# Nanobody mutations against an HPr domain-containing protein

The target is an HPr domain-containing protein from Mageeibacillus indolicus, and the sequence used may represent a single domain of it.

Target sequence: MKIGKILFKSTTDIVNFVHIVNRYPYRIDLVSGNYRVDGKSIMGIFSLPLSTAVQFEIYADDCTDLTQALQPFVVA

The binder is a 116-residue nanobody (VHH), and both chains are numbered sequentially, not by an antibody scheme.

Starting design: QVQLVESGGGLVQPGGRLRLSCAASGFTSDMYVVQWYRQSPGTERELVAAIIISSGTADYGDSVKGRFTISRDNAKTTVYLEMNSLKPEDTATYYCSALWGTAQYWGRGTQVTVSS

Predicted structure:
């Protein structure tokens, strides 16, 4: 399982994120506080408070292709 | 200036169909998301469907999945909600909303009433 932190700076980031994650077979969740949503779901993403960074969780041991594609959204 | 104007609401029988339209103007890119929300008196707004304008990628709430379809025209100026197999519980004011940049925009709503 790979974990990281991302921030959506605008709807452009949200649109690009959805396109990226839906091209890969890995399960990815987004977590904020007590909420966990499907990271591939537009409806799920918009249920989160997106003004702050959110955590992603990719349920795969080898997902380097996806983690590299997500780098534009990753925050330190 | 961004404007969203809903139309196509009305009174329809159970099992019937309606098509809602959201005329969208004032956007300078297609990198935005349009949503349909609904609200019945005494309830909170429910997000029922969303579409990414640039790609046409859509998603739906569980209560409407398989019955409603969100789409947009080729010019990307109108978003539709096709509502099939309508039920009394679909009765609500339906709102078109757009997320663009860092802001959310709302239409004024259109009434849908499902009743015999």
């Amino acid at each position: 399982m790979k974990i990281g932190k991302i921030l959506f700076k605008s709807t452009t980031d949200i649109v690009n994120f959805v396109h990226i994650v839906n091209r890969y077979p890995y399960r990815i969740d987004l977590v904020s506080g007590n909420y966990r949503v499907d990271g591939k779901s537009i409806m799920g993403i918009f249920s989160l408070p997106l003004s702050t960074a959110v955590q992603f969780e990719i349920y795969a041991d080898d997902c380097t292709d996806l983690t590299q594609a997500l780098q534009p959204f990753v925050v330190a | 200036q961004v404007q969203l104007v809903e139309s196509g609401g009305g009174l329809v029988q159970p099992g019937g169909r309606l098509r809602l339209s959201c005329a969208a103007s004032g956007f300078t890119s297609d990198m935005y998301v349009v949503q349909w929300y609904r609200q019945s008196p005494g309830t909170e707004r429910e997000l029922v469907a969303a579409i990414i304008i640039s790609s046409g990628t859509a998603d739906y709430g569980d209560s409407v999945k398989g019955r409603f379809t969100i789409s947009r025209d080729n010019a990307k100026t109108t978003v539709y909600l096709e509502m099939n197999s309508l039920k009394p519980e679909d009765t609500a004011t339906y709102y078109c909303s757009a997320l663009w940049g860092t802001a959310q925009y709302w239409g004024r709503g259109t009434q849908v009433t499902v009743s015999s």

The target site comprises helix residues Thr11, Thr12, Ile14, Val15, Asn16, Val18, Ile42, Met43 and Phe46, and loop residues Lys9, Ser10 and Ser41. Every structure and binding outcome here comes from computation, with no experimental measurement. Each mutant is built on, and compared with, the working design: the best sequence up to that point.

## 1. T57K + T102A

The T57K + T102A mutant is predicted to be damaging. Both threonines are peripheral: Thr57 in CDR2 grazes target His19 and Ile42, and Thr102 in CDR3 grazes target Lys9. The mutant has no reliable modelled pose, and such light contacts do not explain the loss. The starting design is kept.

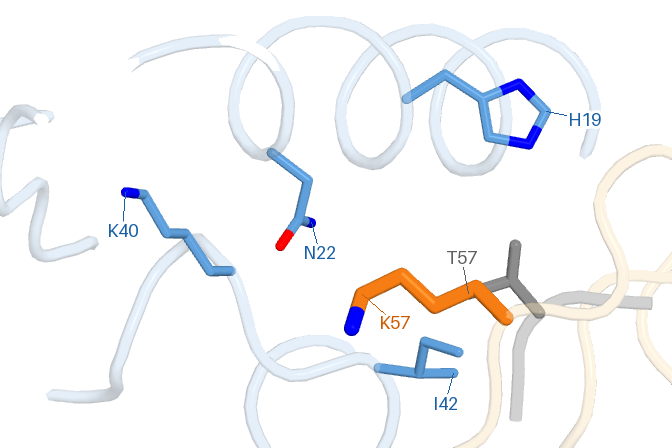
T57K near target His19, Asn22, Lys40 and Ile42, with the old side chain gray, the new one orange and target residues blue. Throughout, dashed lines are the polar contacts of just the one model drawn; the description keeps to bonds found in a majority of the models.

## 2. V33W + A58E

V33W + A58E is predicted to be severely damaging. Val33 in CDR1 packs against target Phe46, while Ala58 in CDR2 only brushes target Ile42. The mutant cannot be placed with confidence. A bulky indole may crowd the interface, or a carboxylate may sit poorly beside a hydrophobic residue. Both mutations are discarded.

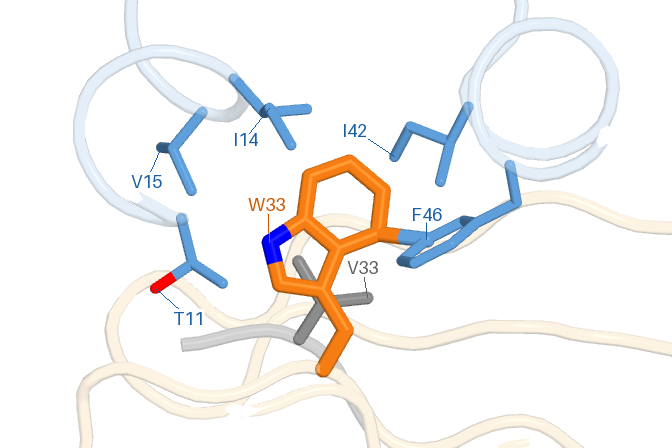
V33W with target Thr11, Ile14, Val15, Ile42 and Phe46.

## 3. M31Q

On its own, M31Q is predicted to be damaging and is not retained. Met31 in CDR1 rests on target Thr12 and Val15, whereas the glutamine mutant lacks a dependable pose. Glutamine has similar reach but ends in a polar amide, which probably suits the valine surface less well than a thioether does.

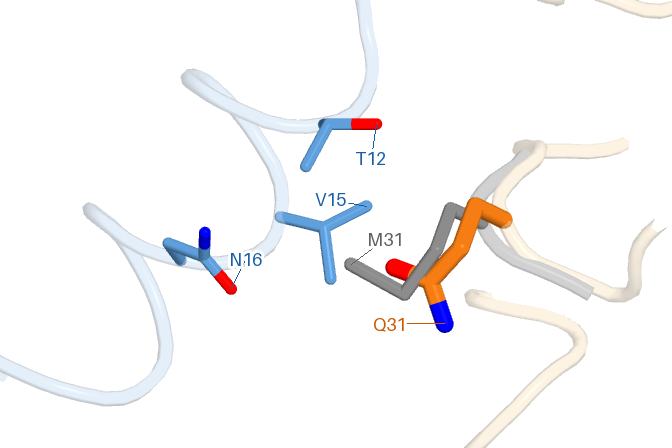
M31Q beside target Thr12, Val15 and Asn16.

## 4. S54G

The prediction for S54G is damaging, so the serine stays. Ser54 in CDR2 makes only glancing contact with target Val15 and His19, yet its replacement leaves the pose uncertain. Glycine may loosen the loop, although the contacts cannot establish this.

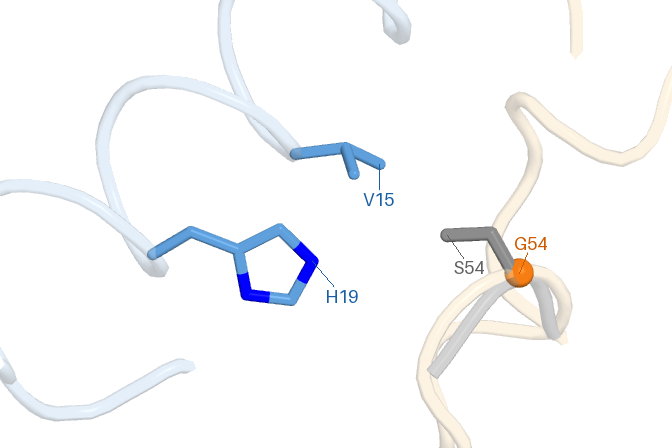
S54G near target Val15 and His19, with the mutant laid onto the earlier design's pose.

## 5. M31V + S55N

Together, M31V + S55N are predicted to be damaging, and neither is kept. Valine preserves the hydrophobic character of Met31 but may be too short to cover target Thr12 and Val15. Ser55 in CDR2 merely skims target His19. No trustworthy pose emerges, and either mutation could be responsible.

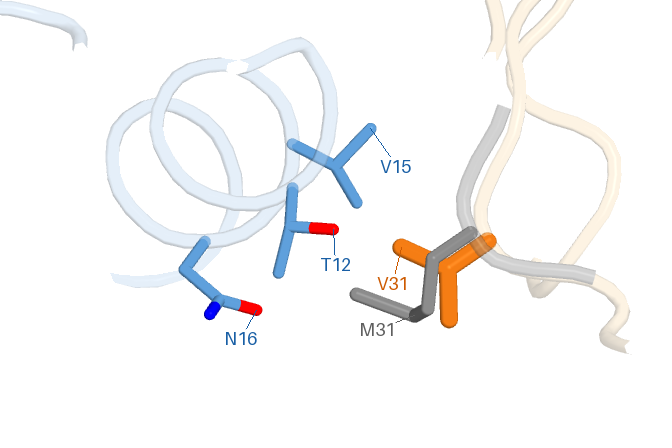
M31V beside target Thr12, Val15 and Asn16.

## 6. I52V

The conservative mutation I52V is predicted to be damaging. Ile52 in CDR2 lies against target Val15, Val18, His19 and Ile42, a largely hydrophobic patch. With valine, the binder's placement becomes unreliable, suggesting that even one carbon fewer leaves this patch underfilled. Ile52 remains.

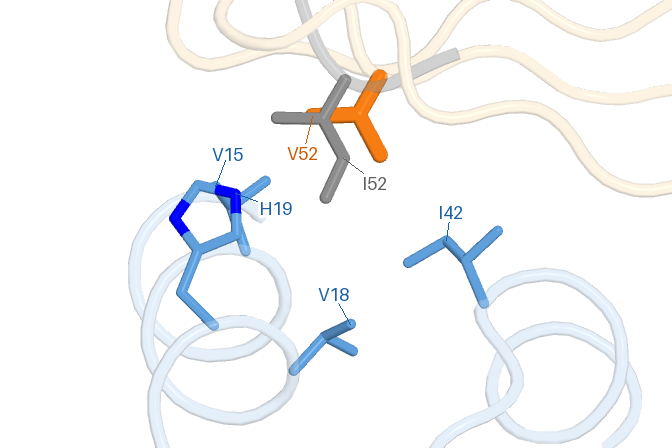
I52V among target Val15, Val18, His19 and Ile42.

## 7. S55K + L99I

S55K + L99I is predicted to be damaging, leaving the working design unchanged. Binder Ser55 lies at the edge of target His19, and Leu99 in CDR3 packs against target Phe46. The mutant has no well-defined pose. Branching closer to the backbone may impair packing at position 99, but the new lysine could equally be the cause.

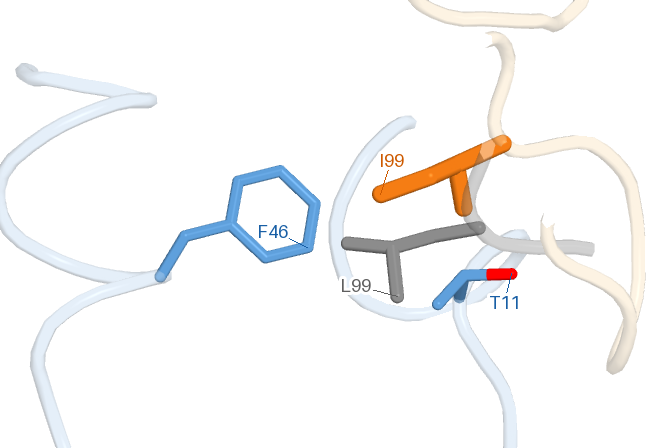
L99I with target Thr11 and Phe46.

## 8. V34M + L99Y

The V34M + L99Y mutant is predicted to be strongly advantageous and becomes the working design. Where binder Leu99 meets only target Phe46, Tyr99 also reaches target Thr11, and the backbone of neighbouring Trp100 gains a hydrogen bond to that threonine. The aromatic ring plausibly bridges the two target residues. Position 34 in CDR1 has no persistent target contact before or after, but an indirect contribution from methionine cannot be excluded.

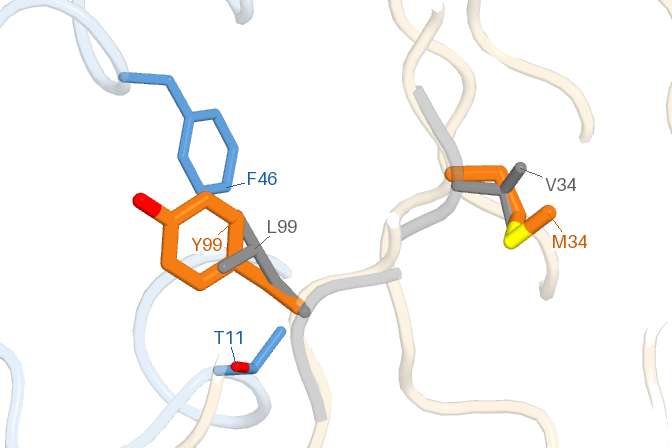
V34M + L99Y with target Thr11 and Phe46.

## 9. M31D + I52P

Combining M31D + I52P is predicted to be severely damaging. In the working design, Met31 covers target Thr12 and Val15, and Ile52 covers target Val15, Val18 and Ile42. The mutant yields no credible pose. Aspartate brings charge to a hydrophobic contact, while proline shortens the side chain and constrains CDR2, so both may contribute. Neither is adopted.

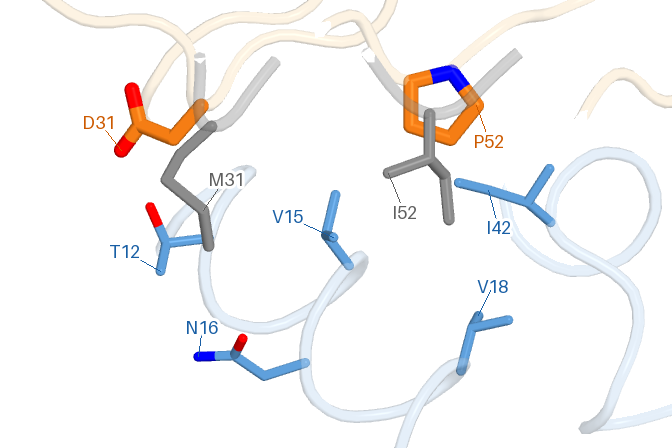
M31D + I52P with target Thr12, Val15, Asn16, Val18 and Ile42.

## 10. G101N

G101N is predicted to be damaging. Gly101 in CDR3 hydrogen-bonds through its backbone to target Thr11, including a backbone-to-backbone bond, and Asn101 preserves this pattern. The contacts therefore do not account for the outcome, though the loop may accommodate glycine more easily. Gly101 is retained.

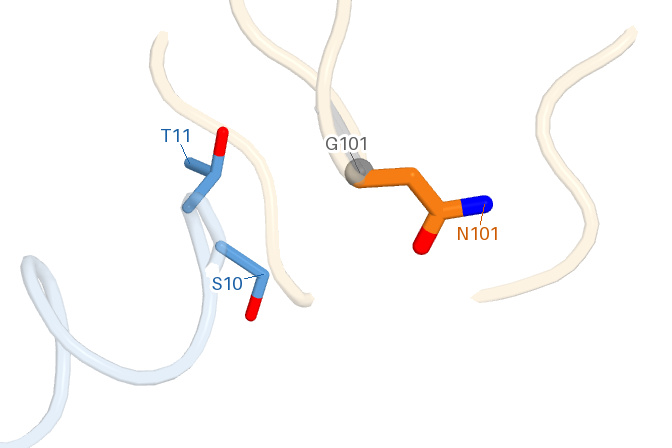
G101N next to target Ser10 and Thr11.

## 11. S29D

S29D is predicted to be advantageous and joins the working design. Neither serine nor aspartate at this CDR1 position contacts the target consistently. An effect on loop shape or overall charge is possible, but the interface offers no direct explanation.

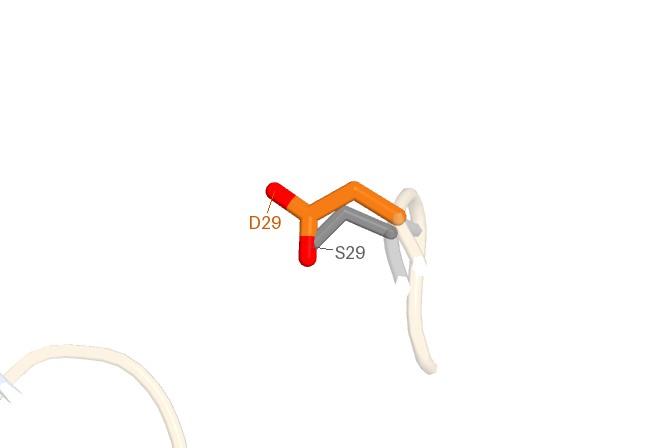
S29D, with no target residue close enough to be drawn.

## 12. M31D

Tested alone, M31D is predicted to be damaging. Binder Met31 packs against target Thr12 and Val15, whereas Asp31 only brushes target Thr11 and Thr12 and loses the valine. Together with the glutamine and valine mutants, this suggests that the position needs both length and nonpolar character. Methionine stays.

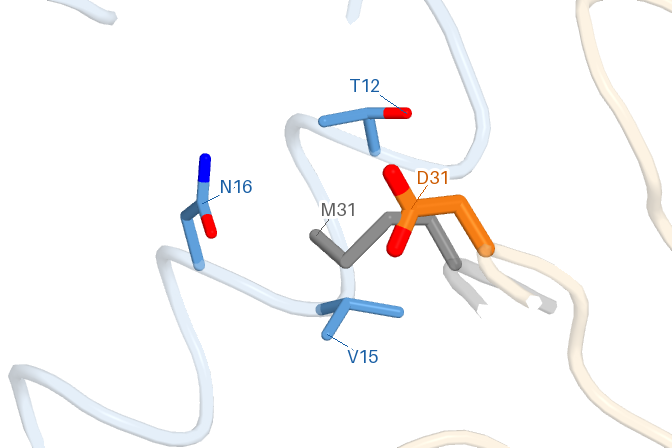
M31D beside target Thr12, Val15 and Asn16.

## 13. V33I + Y99R

The V33I + Y99R pair is predicted to be advantageous, and both mutations are carried forward. Binder Val33 contacts only target Phe46, while Ile33 extends to target Thr11, Ile14 and Val15 as well. Arg99 keeps the tyrosine's packing against target Thr11 and Phe46, perhaps through its long aliphatic stem. Fuller hydrophobic packing at position 33 is a plausible source of the gain, but the mutations are not tested separately.

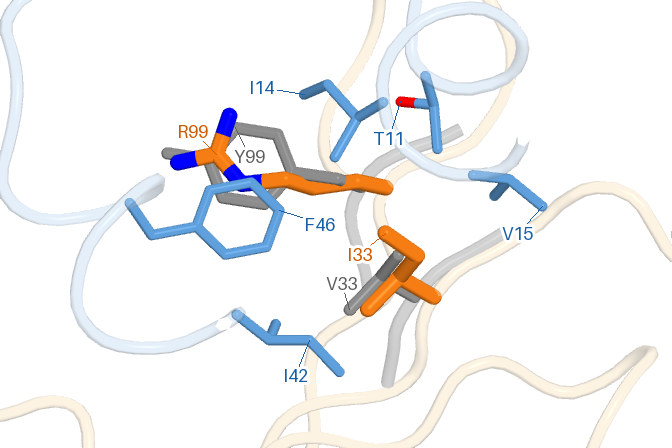
V33I + Y99R with target Thr11, Ile14, Val15, Ile42 and Phe46.

## 14. T57I

T57I is predicted to be tolerated, with essentially no change. Binder Thr57 grazes target Ile42, whereas Ile57 packs against target Val18. Nearby, binder Ser55 gains packing and a hydrogen bond with target His19. These additional contacts at the margin bring no net predicted benefit, and the working design keeps Thr57.

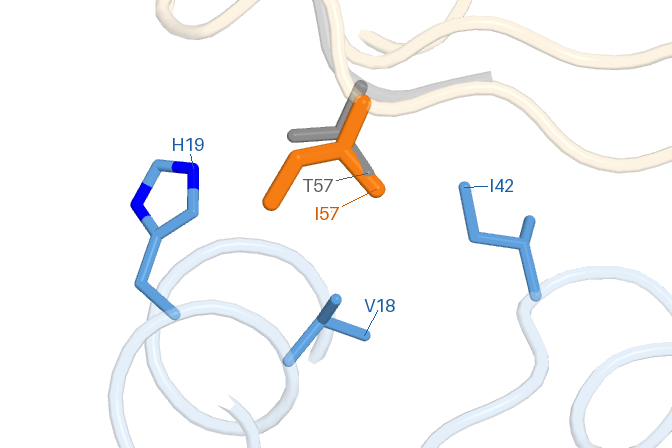
T57I near target Val18, His19 and Ile42.

## 15. D59Y

D59Y is predicted to be severely damaging and is rejected. Asp59 in CDR2 hydrogen-bonds to target Ser41 and to the backbone of target Ile42 and Met43, while also packing against the latter pair. Tyr59 keeps that packing and reaches target Phe46, but forms none of those bonds.

The pose also shifts. Binder Gln35 and Tyr37 now hydrogen-bond to the backbone of target Phe46, and framework Leu47 meets target Ser47. Meanwhile, binder Met31 loses target Thr12 and Val15, and binder Ile33 loses target Ile14. The new contacts apparently cannot compensate for those lost.

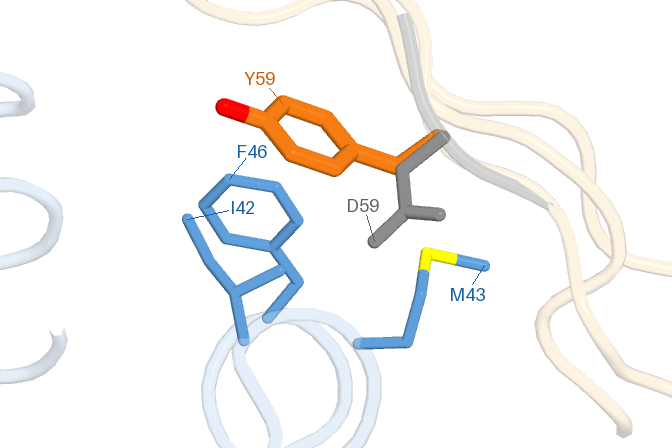
D59Y with target Ile42, Met43 and Phe46, with the old binder laid onto the new pose.

## 16. I33V + R99L

Restoring the starting residues with I33V + R99L is predicted to be damaging, so Ile33 and Arg99 remain. Binder Val33 touches target Thr11 and Phe46 but gives up Ile14 and Val15. Leu99 contacts target Thr11 and Phe46, just as arginine does. The lost packing points toward position 33, without isolating it.

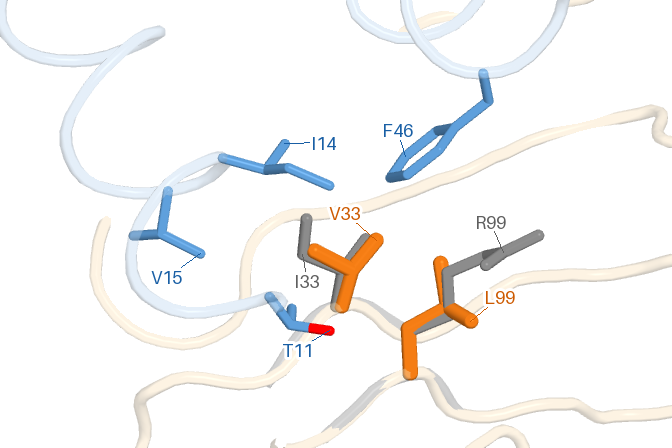
I33V + R99L with target Thr11, Ile14, Val15 and Phe46.

## 17. D59L

For D59L, the prediction is severely damaging, and the aspartate is kept. Leucine resembles aspartate in shape, but its side chain cannot hydrogen-bond to target Ser41 or the backbone of target Ile42 and Met43. The mutant has no reliable pose, suggesting that hydrophobic packing cannot replace this polar anchor.

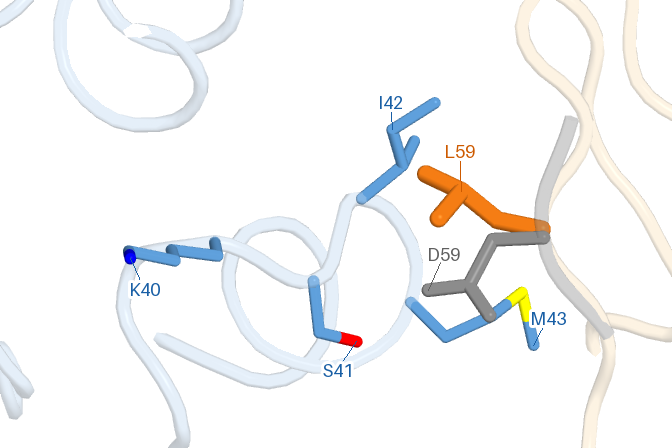
D59L near target Lys40, Ser41, Ile42 and Met43, with the mutant laid onto the earlier design's pose.

## 18. D59Q + R99L

D59Q + R99L is predicted to be severely damaging and is not adopted. Binder Gln59 still hydrogen-bonds to target Ser41 and the Ile42 backbone, but trades the backbone bond to Met43 for one to Lys40. It packs against target Ser41, Ile42 and Met43. Binder Leu99 keeps target Phe46 and loses Thr11.

Elsewhere, binder Ile33 loses target Ile14, while Gln35 gains packing with target Phe46 and the Trp100 backbone bonds to target Thr11. A longer, neutral amide may be a poor substitute for the carboxylate, although R99L may share responsibility.

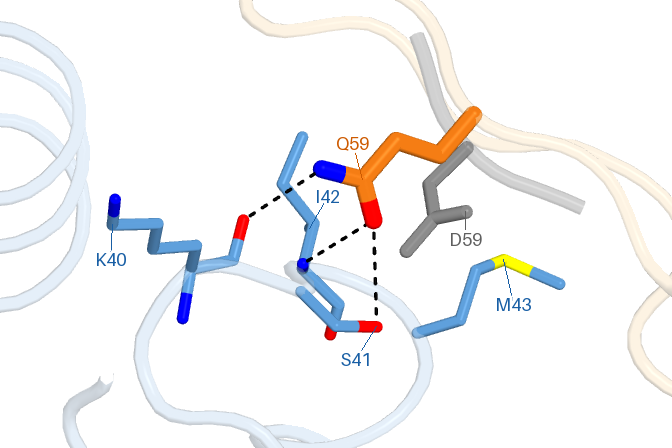
D59Q with target Lys40, Ser41, Ile42 and Met43.

## Final design

The best design overall is mutant 13, which differs from the start by S29D + V33I + V34M + L99R. These mutations are together predicted to be strongly advantageous, and the interface is modelled with confidence.

Final sequence: QVQLVESGGGLVQPGGRLRLSCAASGFTDDMYIMQWYRQSPGTERELVAAIIISSGTADYGDSVKGRFTISRDNAKTTVYLEMNSLKPEDTATYYCSARWGTAQYWGRGTQVTVSS

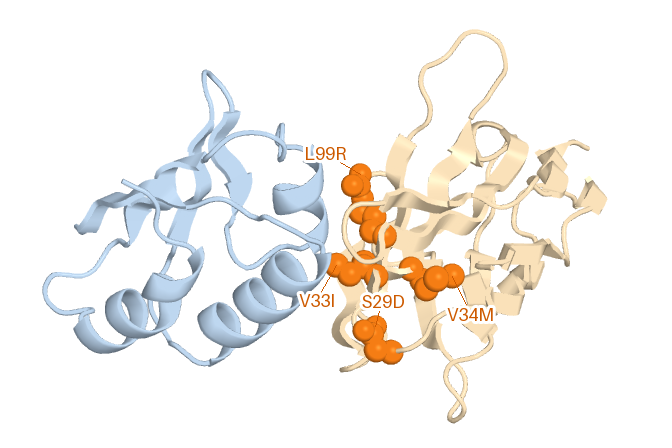
The whole final complex, with the target pale blue, the binder pale orange and side chains that differ from the start as orange spheres.

## What the target wants from a binder

The predictions favor a closely fitted hydrophobic surface held by hydrogen bonds. Binder position 59 is best served by aspartate, whose short carboxylate engages target Ser41 and the backbone of Ile42 and Met43. In CDR3, glycine is preferred at position 101, where the backbone bonds to target Thr11.

For packing, the models favor long, nonpolar Met31 over target Thr12 and Val15, Ile33 against target Thr11, Ile14, Val15 and Phe46, and Ile52 over target Val15, Val18 and Ile42. Framework Leu47, which is never varied, covers target Met43 and Phe46. Position 99 appears to suit a large side chain spanning target Thr11 and Phe46, with tyrosine and arginine each occurring in an advantageous pair. Away from the interface, Asp29 is favored, while the separate contribution of Met34 is unknown.

The predictions argue against replacing Asp59, placing polar residues at position 31, shortening Ile52, or introducing glycine at 54 or asparagine at 101. Valine and tryptophan at position 33 are also disfavored relative to isoleucine, though only on evidence from paired mutations. Extra contacts at the margin, as with Ile57, do not by themselves improve predicted binding.